# Mutations at the interface between a minibinder and a DUF1488 protein

The starting design is a helical minibinder of 68 residues that lays its second and third helices against a DUF1488 domain-containing protein from Paraburkholderia. All structures and binding outcomes described here are computational estimates, and none has been measured.

Target sequence: MDITFPPSVPQYDAQCYTLVFPVCVDGKRIECGITAEALEDHFGARSVRETDLVEAFDEHRHAIEDTAVTLIRATRGAPVLLHSGVFRVYGS

Starting design: NRNREIRRRREKLLREVEKGLKKAEDDPEKYKFLTALRIQLTGMEPNPSQEKYLDYWLEKFMEWLASQ

Predicted complex (target, then binder):
């Protein structure tokens, strides 16, 4: 299973308080999300304002993507939602 | 009521995942897959904006069942 992350600016979905970013799994683009709460709890986001969330995401992009890889593999290629509970189990 | 319907769908799938976990003794790949789904389901908000994830995870669960 080949997992890659296209370079992109994450897109904020204010209705569900998530930053959305693409991932390619075996050549198929799927969508991942990371919650504002996870960015605050684990990655130092200063608030749930979009600019603060994007800054925290960009600062910790590799760690977030590494956790996404682990969860995508565990779910056999499903799109994933990275909430705080994920980082408590799979994160560092 | 849309949220209530989504919550019912999430809880139904979560119950099936929990049933599988009780039967995952001595099967590390089954345990790994079902644990990952449980974590996804328990962290999901039952609202229309997150319903797409429930649809994806249900599809993966059904594919997994068919492969057993």
């Amino acid at each position: 299973m080949d997992i890659t992350f296209p370079p992109s600016v994450p897109q904020y979905d204010a209705q569900c308080y998530t930053l959305v970013f693409p991932v390619c799994v075996d050549g198929k683009r799927i969508e991942c999300g990371i919650t504002a709460e996870a960015l605050e709890d684990h990655f130092g986001a200063r608030s749930v304002r979009e600019t603060d969330l994007v800054e925290a995401f960009d600062e910790h992009r590799h760690a977030i993507e590494d956790t996404a890889v682990t969860l995508i593999r565990a779910t056999r290629g499903a799109p994933v939602l990275l909430h705080s509970g994920v980082f408590r189990v799979y994160g560092s | 009521n849309r949220n209530r319907e989504i919550r019912r769908r999430r809880e139904k799938l979560l119950r099936e995942v929990e049933k599988g976990l009780k039967k995952a003794e001595d099967d590390p790949e089954k345990y790994k897959f079902l644990t990952a789904l449980r974590i996804q389901l328990t962290g999901m908000e039952p609202n229309p904006s997150q319903e797409k994830y429930l649809d994806y995870w249900l599809e993966k669960f059904m594919e997994w069942l068919a492969s057993q």

On binder helix 2, Lys32, Phe33 and Ala36 cover target Ala74, Thr75 and Arg76, while Ile39 and Gln40 sit near target His83 and Leu81, respectively. On helix 3, Tyr53, Tyr56, Trp57 and Lys60 follow the target loop from Arg76 to Leu81, and Lys52 forms a salt bridge with target Glu31. Each step mutates the best design so far, called the parent, and is compared with it.

## Helix 2 beside target His83

Step 1 puts asparagine in place of Ile39, a binder residue that hydrogen-bonds through its backbone to target His83 and rests against Val86, Val89 and Tyr90. The variant ranks higher and becomes the parent. Asn39 gives up the Val89 contact but adds side-chain hydrogen bonds to target His83 and the Gly85 backbone. Its short amide probably suits the polar groups exposed at the start of this target helix.

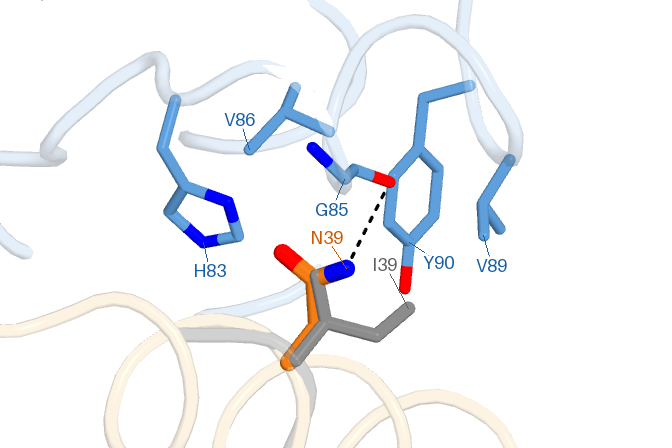
Asparagine (orange) in place of binder Ile39 (gray), with target His83, Gly85, Val86, Val89 and Tyr90 in blue. These views use one predicted model apiece and draw its polar contacts as dashes; the text follows the consensus of the predictions, so the two can differ.

## Along the target loop and the helix beyond it

Step 2 tries phenylalanine in place of Tyr53, which lies against target Pro79, Val80 and Leu81 and hydrogen-bonds to the Gly33 backbone. The ranking is about the same, and the parent stays. Phe53 keeps the packing without the hydrogen bond, suggesting that the hydroxyl adds little.

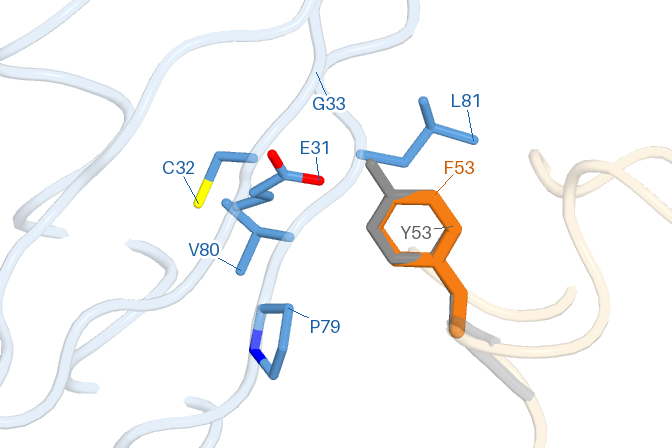
Phenylalanine in place of Tyr53, with target Gly33, Pro79, Val80 and Leu81.

In step 3, the binder has aspartate in place of Glu29, which only grazes target Arg76. No real change is predicted, and the mutation is not kept. The shorter acid makes the same marginal contact.

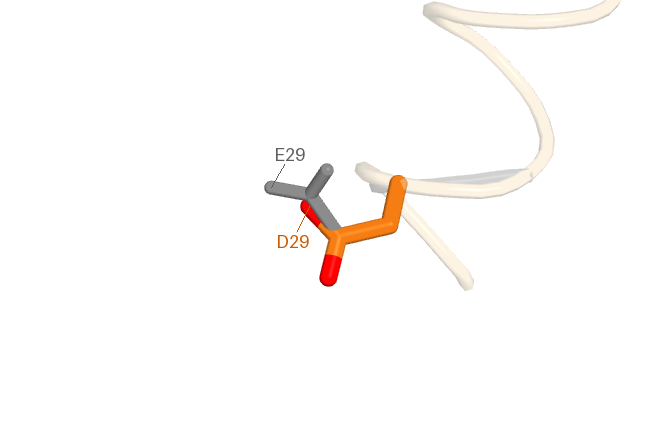
Aspartate in place of Glu29, with no target residue near enough to draw.

Step 4 introduces threonine in place of Lys60, which runs along target Arg76, Gly77 and Ala78 and hydrogen-bonds to the Arg76 backbone. The predicted effect is neutral, so lysine remains. Thr60 touches only Ala78, which implies that the other lysine contacts are dispensable.

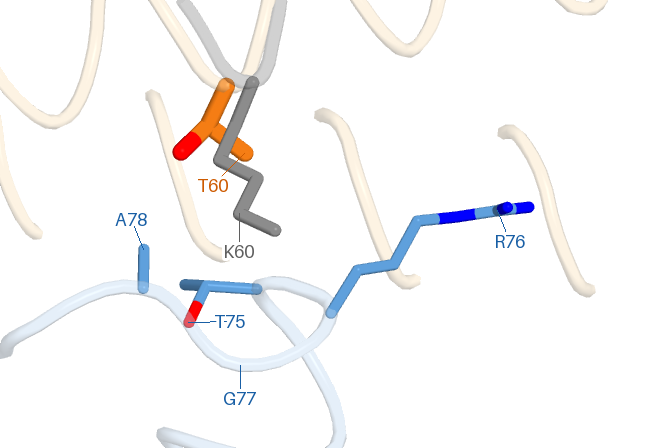
Threonine in place of Lys60, beside target Thr75 through Ala78.

Step 5 places threonine in place of Asn39, whose amide bonds to target His83 and Gly85. This mutation is expected to hurt and is dropped. Thr39 retains the backbone bond and the packing against target Val86 and Tyr90, but the side-chain bonds disappear. Polarity alone seems insufficient without the reach and geometry of asparagine.

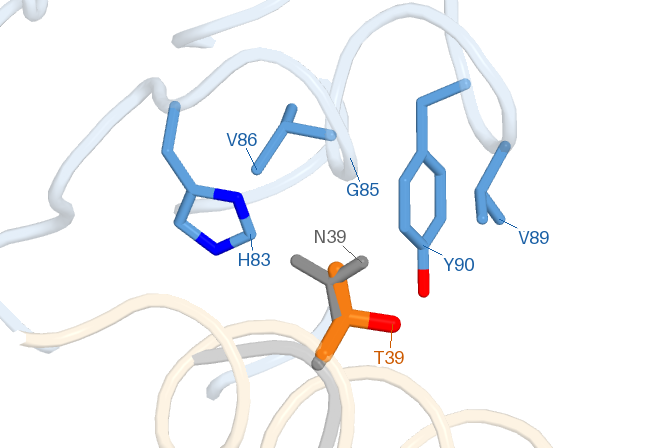
Threonine in place of Asn39, with target His83, Gly85, Val86 and Tyr90.

## Both contact helices and their connecting loop

Step 6 combines alanine in place of Lys30, serine in place of Asn47 and phenylalanine in place of Tyr53. Lys30 has no stable target contact, Asn47 brushes target Cys16, and Tyr53 meets target Gly33 and Pro79 through Leu81. The combination ranks higher, and all three mutations enter the parent.

Neither Ala30 nor Ser47 engages the target steadily, and Phe53 rests on Pro79 and Val80, so the contacts do not explain the gain. Alanine may stabilize helix 2, but no single mutation can be credited.

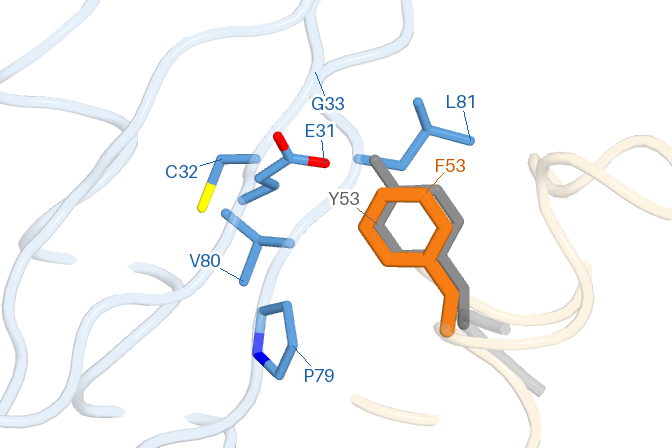
Phenylalanine in place of Tyr53, shown with target Glu31 through Gly33 and Pro79 through Leu81.

Step 7 brings methionine in place of Asn39, histidine in place of Phe53 and aspartate in place of Trp64. In the parent, Asn39 bonds to target His83 and Gly85, Phe53 covers target Pro79 and Val80, and Trp64 just reaches target Arg76. The predicted effect is strongly negative, and the parent stands.

Met39 trades the side-chain hydrogen bonds for nonpolar contact. His53 bonds to the backbone of target Glu31 but leaves Val80. Asp64 gains a salt bridge to target Arg76, while binder Lys52 loses its own to Glu31. The losses plausibly outweigh the new polar contacts, though their shares cannot be separated.

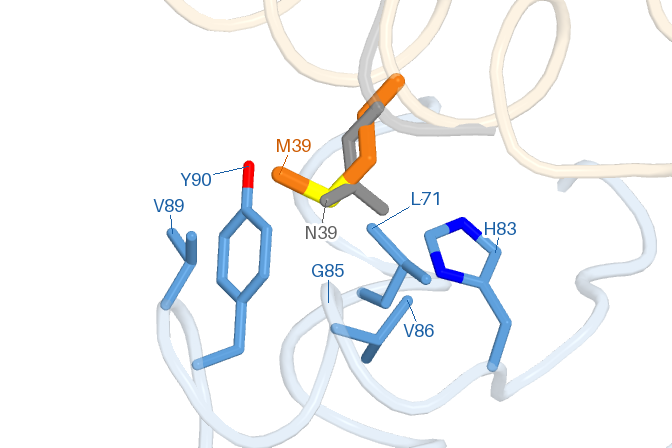
Methionine in place of Asn39, with target His83, Gly85, Val86, Val89 and Tyr90.

Step 8 sets tyrosine in place of Glu29, at the fringe of the interface near target Arg76. The variant ranks far lower and is discarded. Its position on the target cannot be modelled reliably, so the cause is uncertain. Since aspartate is tolerated, either the lost negative charge or the added bulk could be responsible.

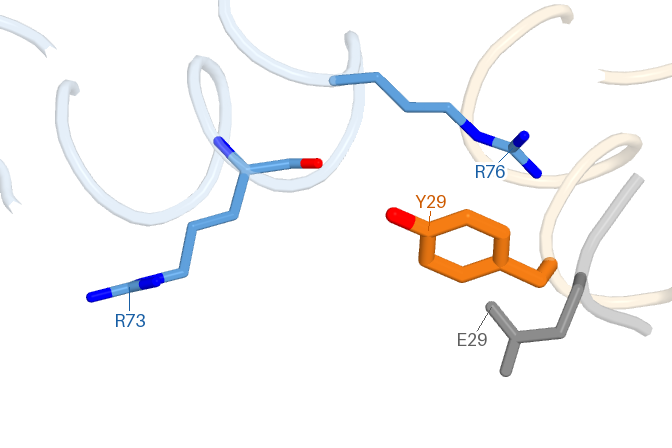
Tyrosine in place of Glu29, overlaid on the parent's pose, with target Arg73 and Arg76.

Step 9 uses alanine in place of Leu58, a helix 3 residue with no lasting target contact. The ranking hardly moves, and leucine is retained. Ala58 also stays off the target, consistent with a position outside the binding face.

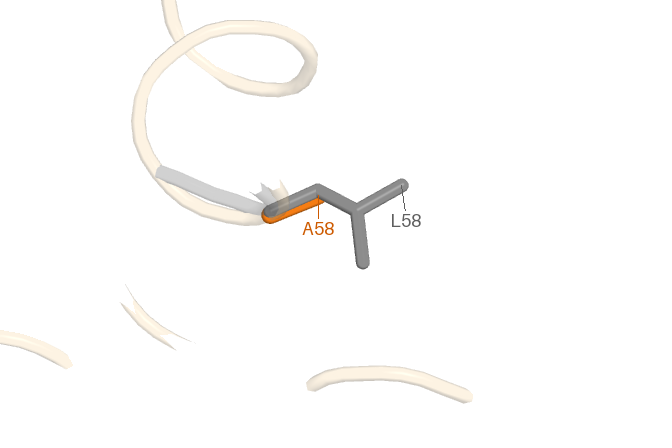
Alanine in place of Leu58, with no target residue close enough to show.

Step 10 joins glutamine in place of Asn39, lysine in place of Met44 and phenylalanine in place of Tyr56. Asn39 bonds to target His83 and Gly85, Met44 skims target Leu81, and Tyr56 leans on target Pro79. Together the mutations are expected to hurt considerably, and none is kept.

Gln39 still bonds to Gly85 but lacks the side-chain bond to His83. Lys44 forms a salt bridge with target Glu37, and Phe56 stays on Pro79. The longer amide may fit poorly, although this step does not isolate it.

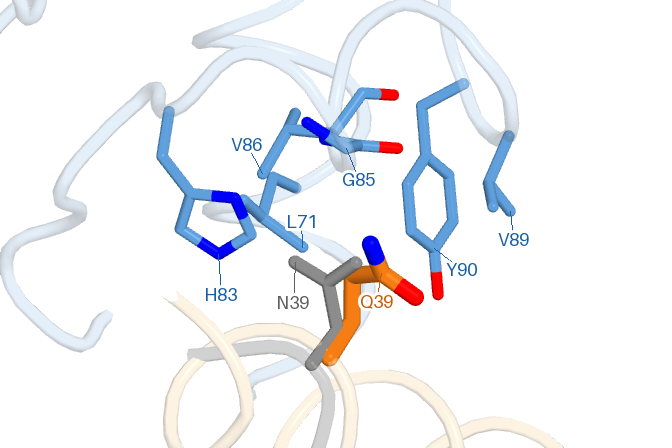
Glutamine in place of Asn39, with target His83, Gly85, Val89 and Tyr90.

## Helix 3 over target Pro79

Step 11 puts alanine in place of Tyr56, whose ring lies on target Pro79. The predicted effect is positive, and the variant becomes the parent. Ala56 still touches Pro79, binder Phe53 gains contact with target Cys32, and binder Asn39 loses contact with target Val86. A small, helix-favoring side chain may let helix 3 settle more snugly against the loop.

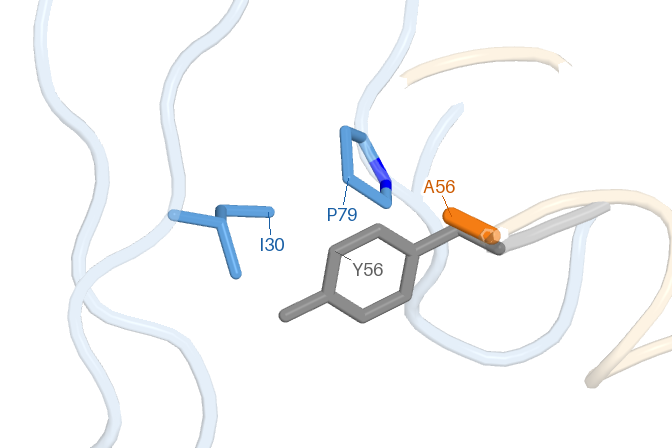
Alanine in place of Tyr56, with target Ile30 and Pro79.

## The binder loop and its flanking helices

Step 12 tests arginine in place of Met44, which lightly touches target Leu81. It ranks lower, so methionine stays. Arg44 finds no steady partner. Binder Asn39 regains target Val86 but loses its side-chain bond to His83, and binder Gln50 leaves target Cys16. The charged residue may act indirectly, by shifting how its neighbors sit.

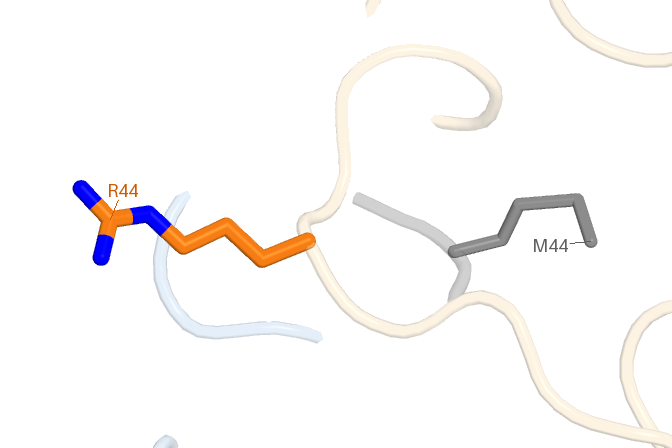
Arginine in place of Met44, with the parent overlaid on the new pose and no target residue near enough to draw.

Step 13 restores three starting residues: lysine in place of Ala30, isoleucine in place of Asn39 and asparagine in place of Ser47. Ala30 is off the interface, Asn39 bonds to target His83 and Gly85, and Ser47 now grazes target Cys16. The reversal is expected to hurt and is not adopted. Positions 30 and 47 change little in their contacts, whereas Ile39 exchanges the side-chain bonds for packing on target Val86 and Val89. Step 1 suggests that this accounts for at least part of the decline.

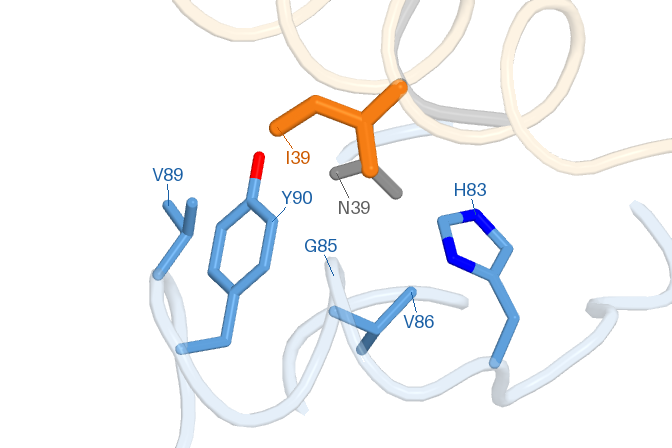
Isoleucine in place of Asn39, with target His83, Gly85, Val86, Val89 and Tyr90.

Step 14 reverses a charge, with glutamate in place of Lys60, which lies along target Arg76 through Ala78. The variant ranks about level with the parent, which is retained. Glu60 keeps only the Ala78 contact, while binder Trp64 settles against target Arg76. Position 60 apparently has no need of a positive charge.

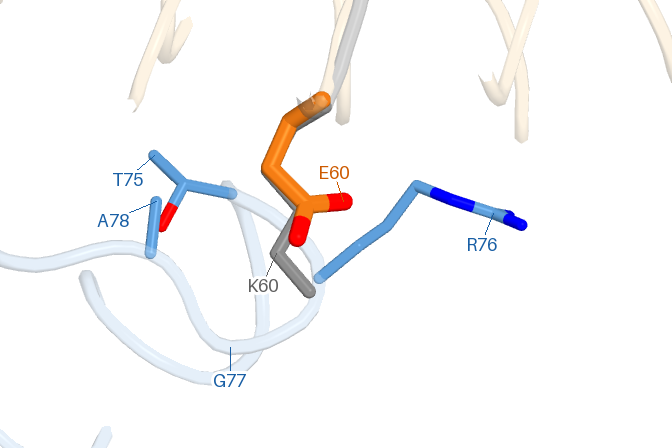
Glutamate in place of Lys60, beside target Thr75 through Ala78.

Step 15 combines tyrosine in place of Phe33, leucine in place of Gln40 and tryptophan in place of Met44. Phe33 covers target Thr75 and Arg76. Gln40 nestles among target Leu71, Val80 and Leu81 and bonds to the backbone of Leu81, a residue that Met44 only skims. The predicted effect is large and negative, and the set is rejected.

Tyr33 keeps its partners, and Trp44 lies on target Leu81 and His83. Leu40 gains a backbone bond to His83 but loses the bond to Leu81. Elsewhere, binder Asn39 loses its side-chain bonds and Lys32 leaves target Ala74. A disrupted polar network is a plausible cause, but it cannot be assigned to one mutation.

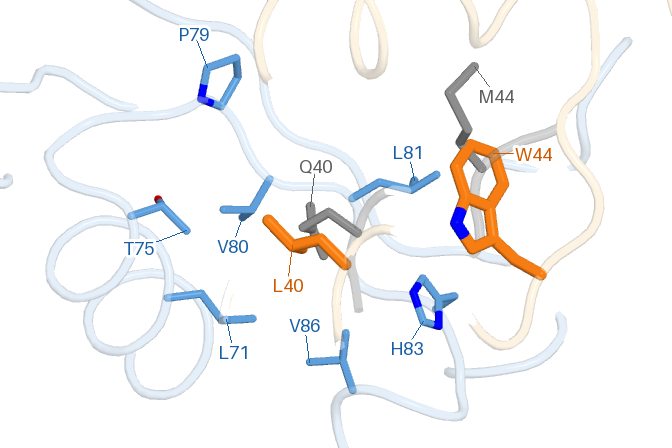
Leucine in place of Gln40 and tryptophan in place of Met44, with target Leu71, Val80, Leu81 and His83.

## The contact face of helix 3

Step 16 returns tyrosine in place of Phe53, which now touches target Cys32, Pro79, Val80 and Leu81. Little difference is expected, and phenylalanine stays. Tyr53 recovers the bond to the target Gly33 backbone but leaves Cys32 and Leu81. As in step 2, the two rings appear interchangeable.

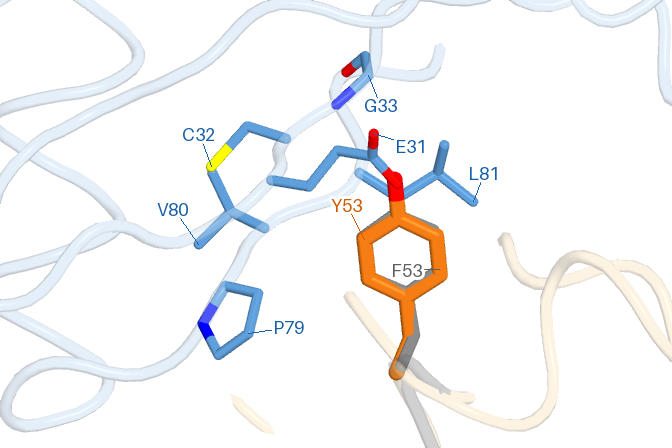
Tyrosine in place of Phe53, with target Cys32, Gly33 and Pro79 through Leu81.

Step 17 has glutamine in place of Lys60, the hydrogen-bond donor to the backbone of target Arg76. The ranking is essentially unchanged, and the parent remains. Gln60 preserves that bond and the packing on Arg76 and Ala78. Threonine and glutamate fare similarly without the bond, so it probably contributes little.

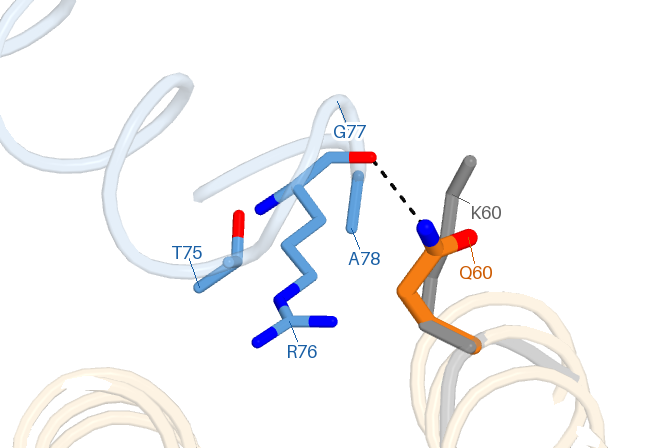
Glutamine in place of Lys60, beside target Thr75 through Ala78.

Step 18 introduces aspartate in place of Ser49, which in this parent hydrogen-bonds to target Asp13. The variant ranks much lower and is set aside. Asp49 instead lies against target Tyr17, while binder Lys32 and Phe53 lose target Ala74 and Cys32, respectively. Repulsion between the two carboxylates may displace the binder enough to affect both helices.

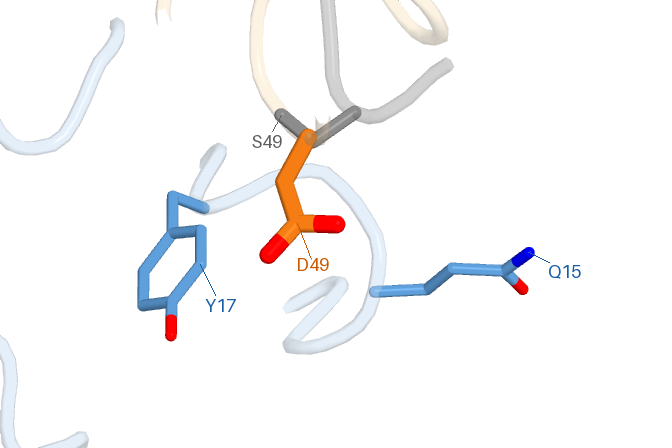
Aspartate in place of Ser49, with the parent overlaid on the new pose, near target Gln15 and Tyr17.

## Helix 2 over target Thr75 and Arg76

Step 19 puts glutamine in place of Phe33, whose ring rests on target Thr75 and Arg76. The mutation is expected to hurt substantially and is not kept. Gln33 touches the same residues, yet binder Asn39 loses its side-chain bonds to target His83 and Gly85, and binder Gln50 leaves target Cys16. The rigid ring may hold helix 2 in a position that a flexible polar chain cannot maintain.

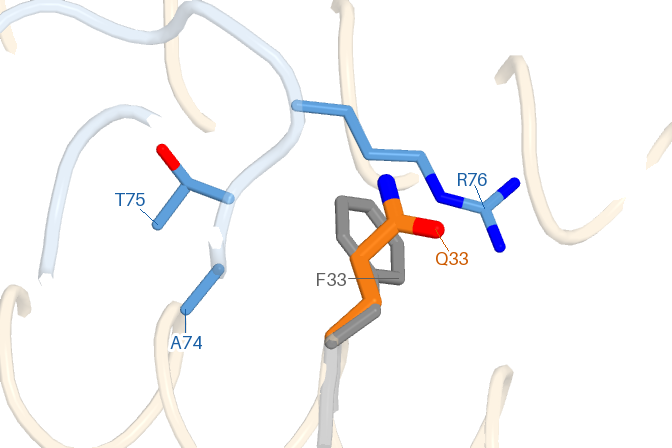
Glutamine in place of Phe33, with target Ala74, Thr75 and Arg76.

## The whole interface

The best design is the one from step 11. It differs from the start by Ala30, Asn39, Ser47, Phe53 and Ala56, ranks far higher, and has a confidently predicted interface.

Final design: NRNREIRRRREKLLREVEKGLKKAEDDPEAYKFLTALRNQLTGMEPSPSQEKFLDAWLEKFMEWLASQ

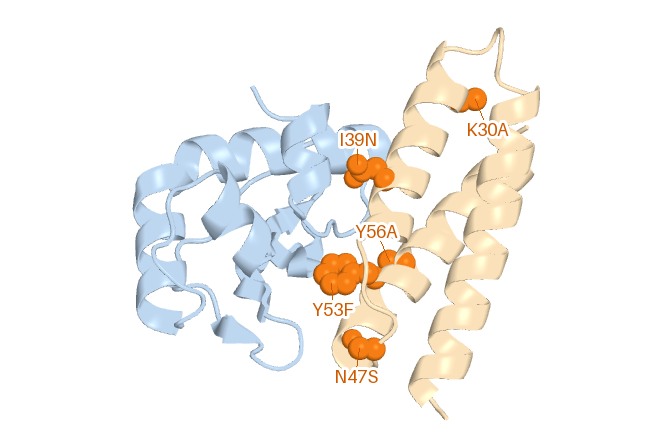
The final complex, with the target in pale blue, the binder in pale orange and side chains that differ from the start as orange spheres.

The predictions favor a binder that follows the target's Arg76 to His83 loop with both packing and well-placed hydrogen bonds. On helix 2, they favor asparagine at position 39, bonded to target His83 and Gly85, and phenylalanine at 33, over target Thr75 and Arg76. On helix 3, they favor a small hydrogen-bond donor at 49 facing target Asp13, phenylalanine or tyrosine at 53, and alanine over tyrosine at 56. Binder Gln40 and Trp57 bond to the loop's backbone and Lys52 pairs with target Glu31, although none of these is tested alone. Position 60 tolerates varied polar side chains despite its contacts.

The predictions disfavor an acid at binder position 49, glutamine at 33, tyrosine at 29, arginine at 44, and isoleucine or threonine at 39. Variants that add peripheral salt bridges or extra bulk while losing hydrogen bonds at position 39 also rank far lower.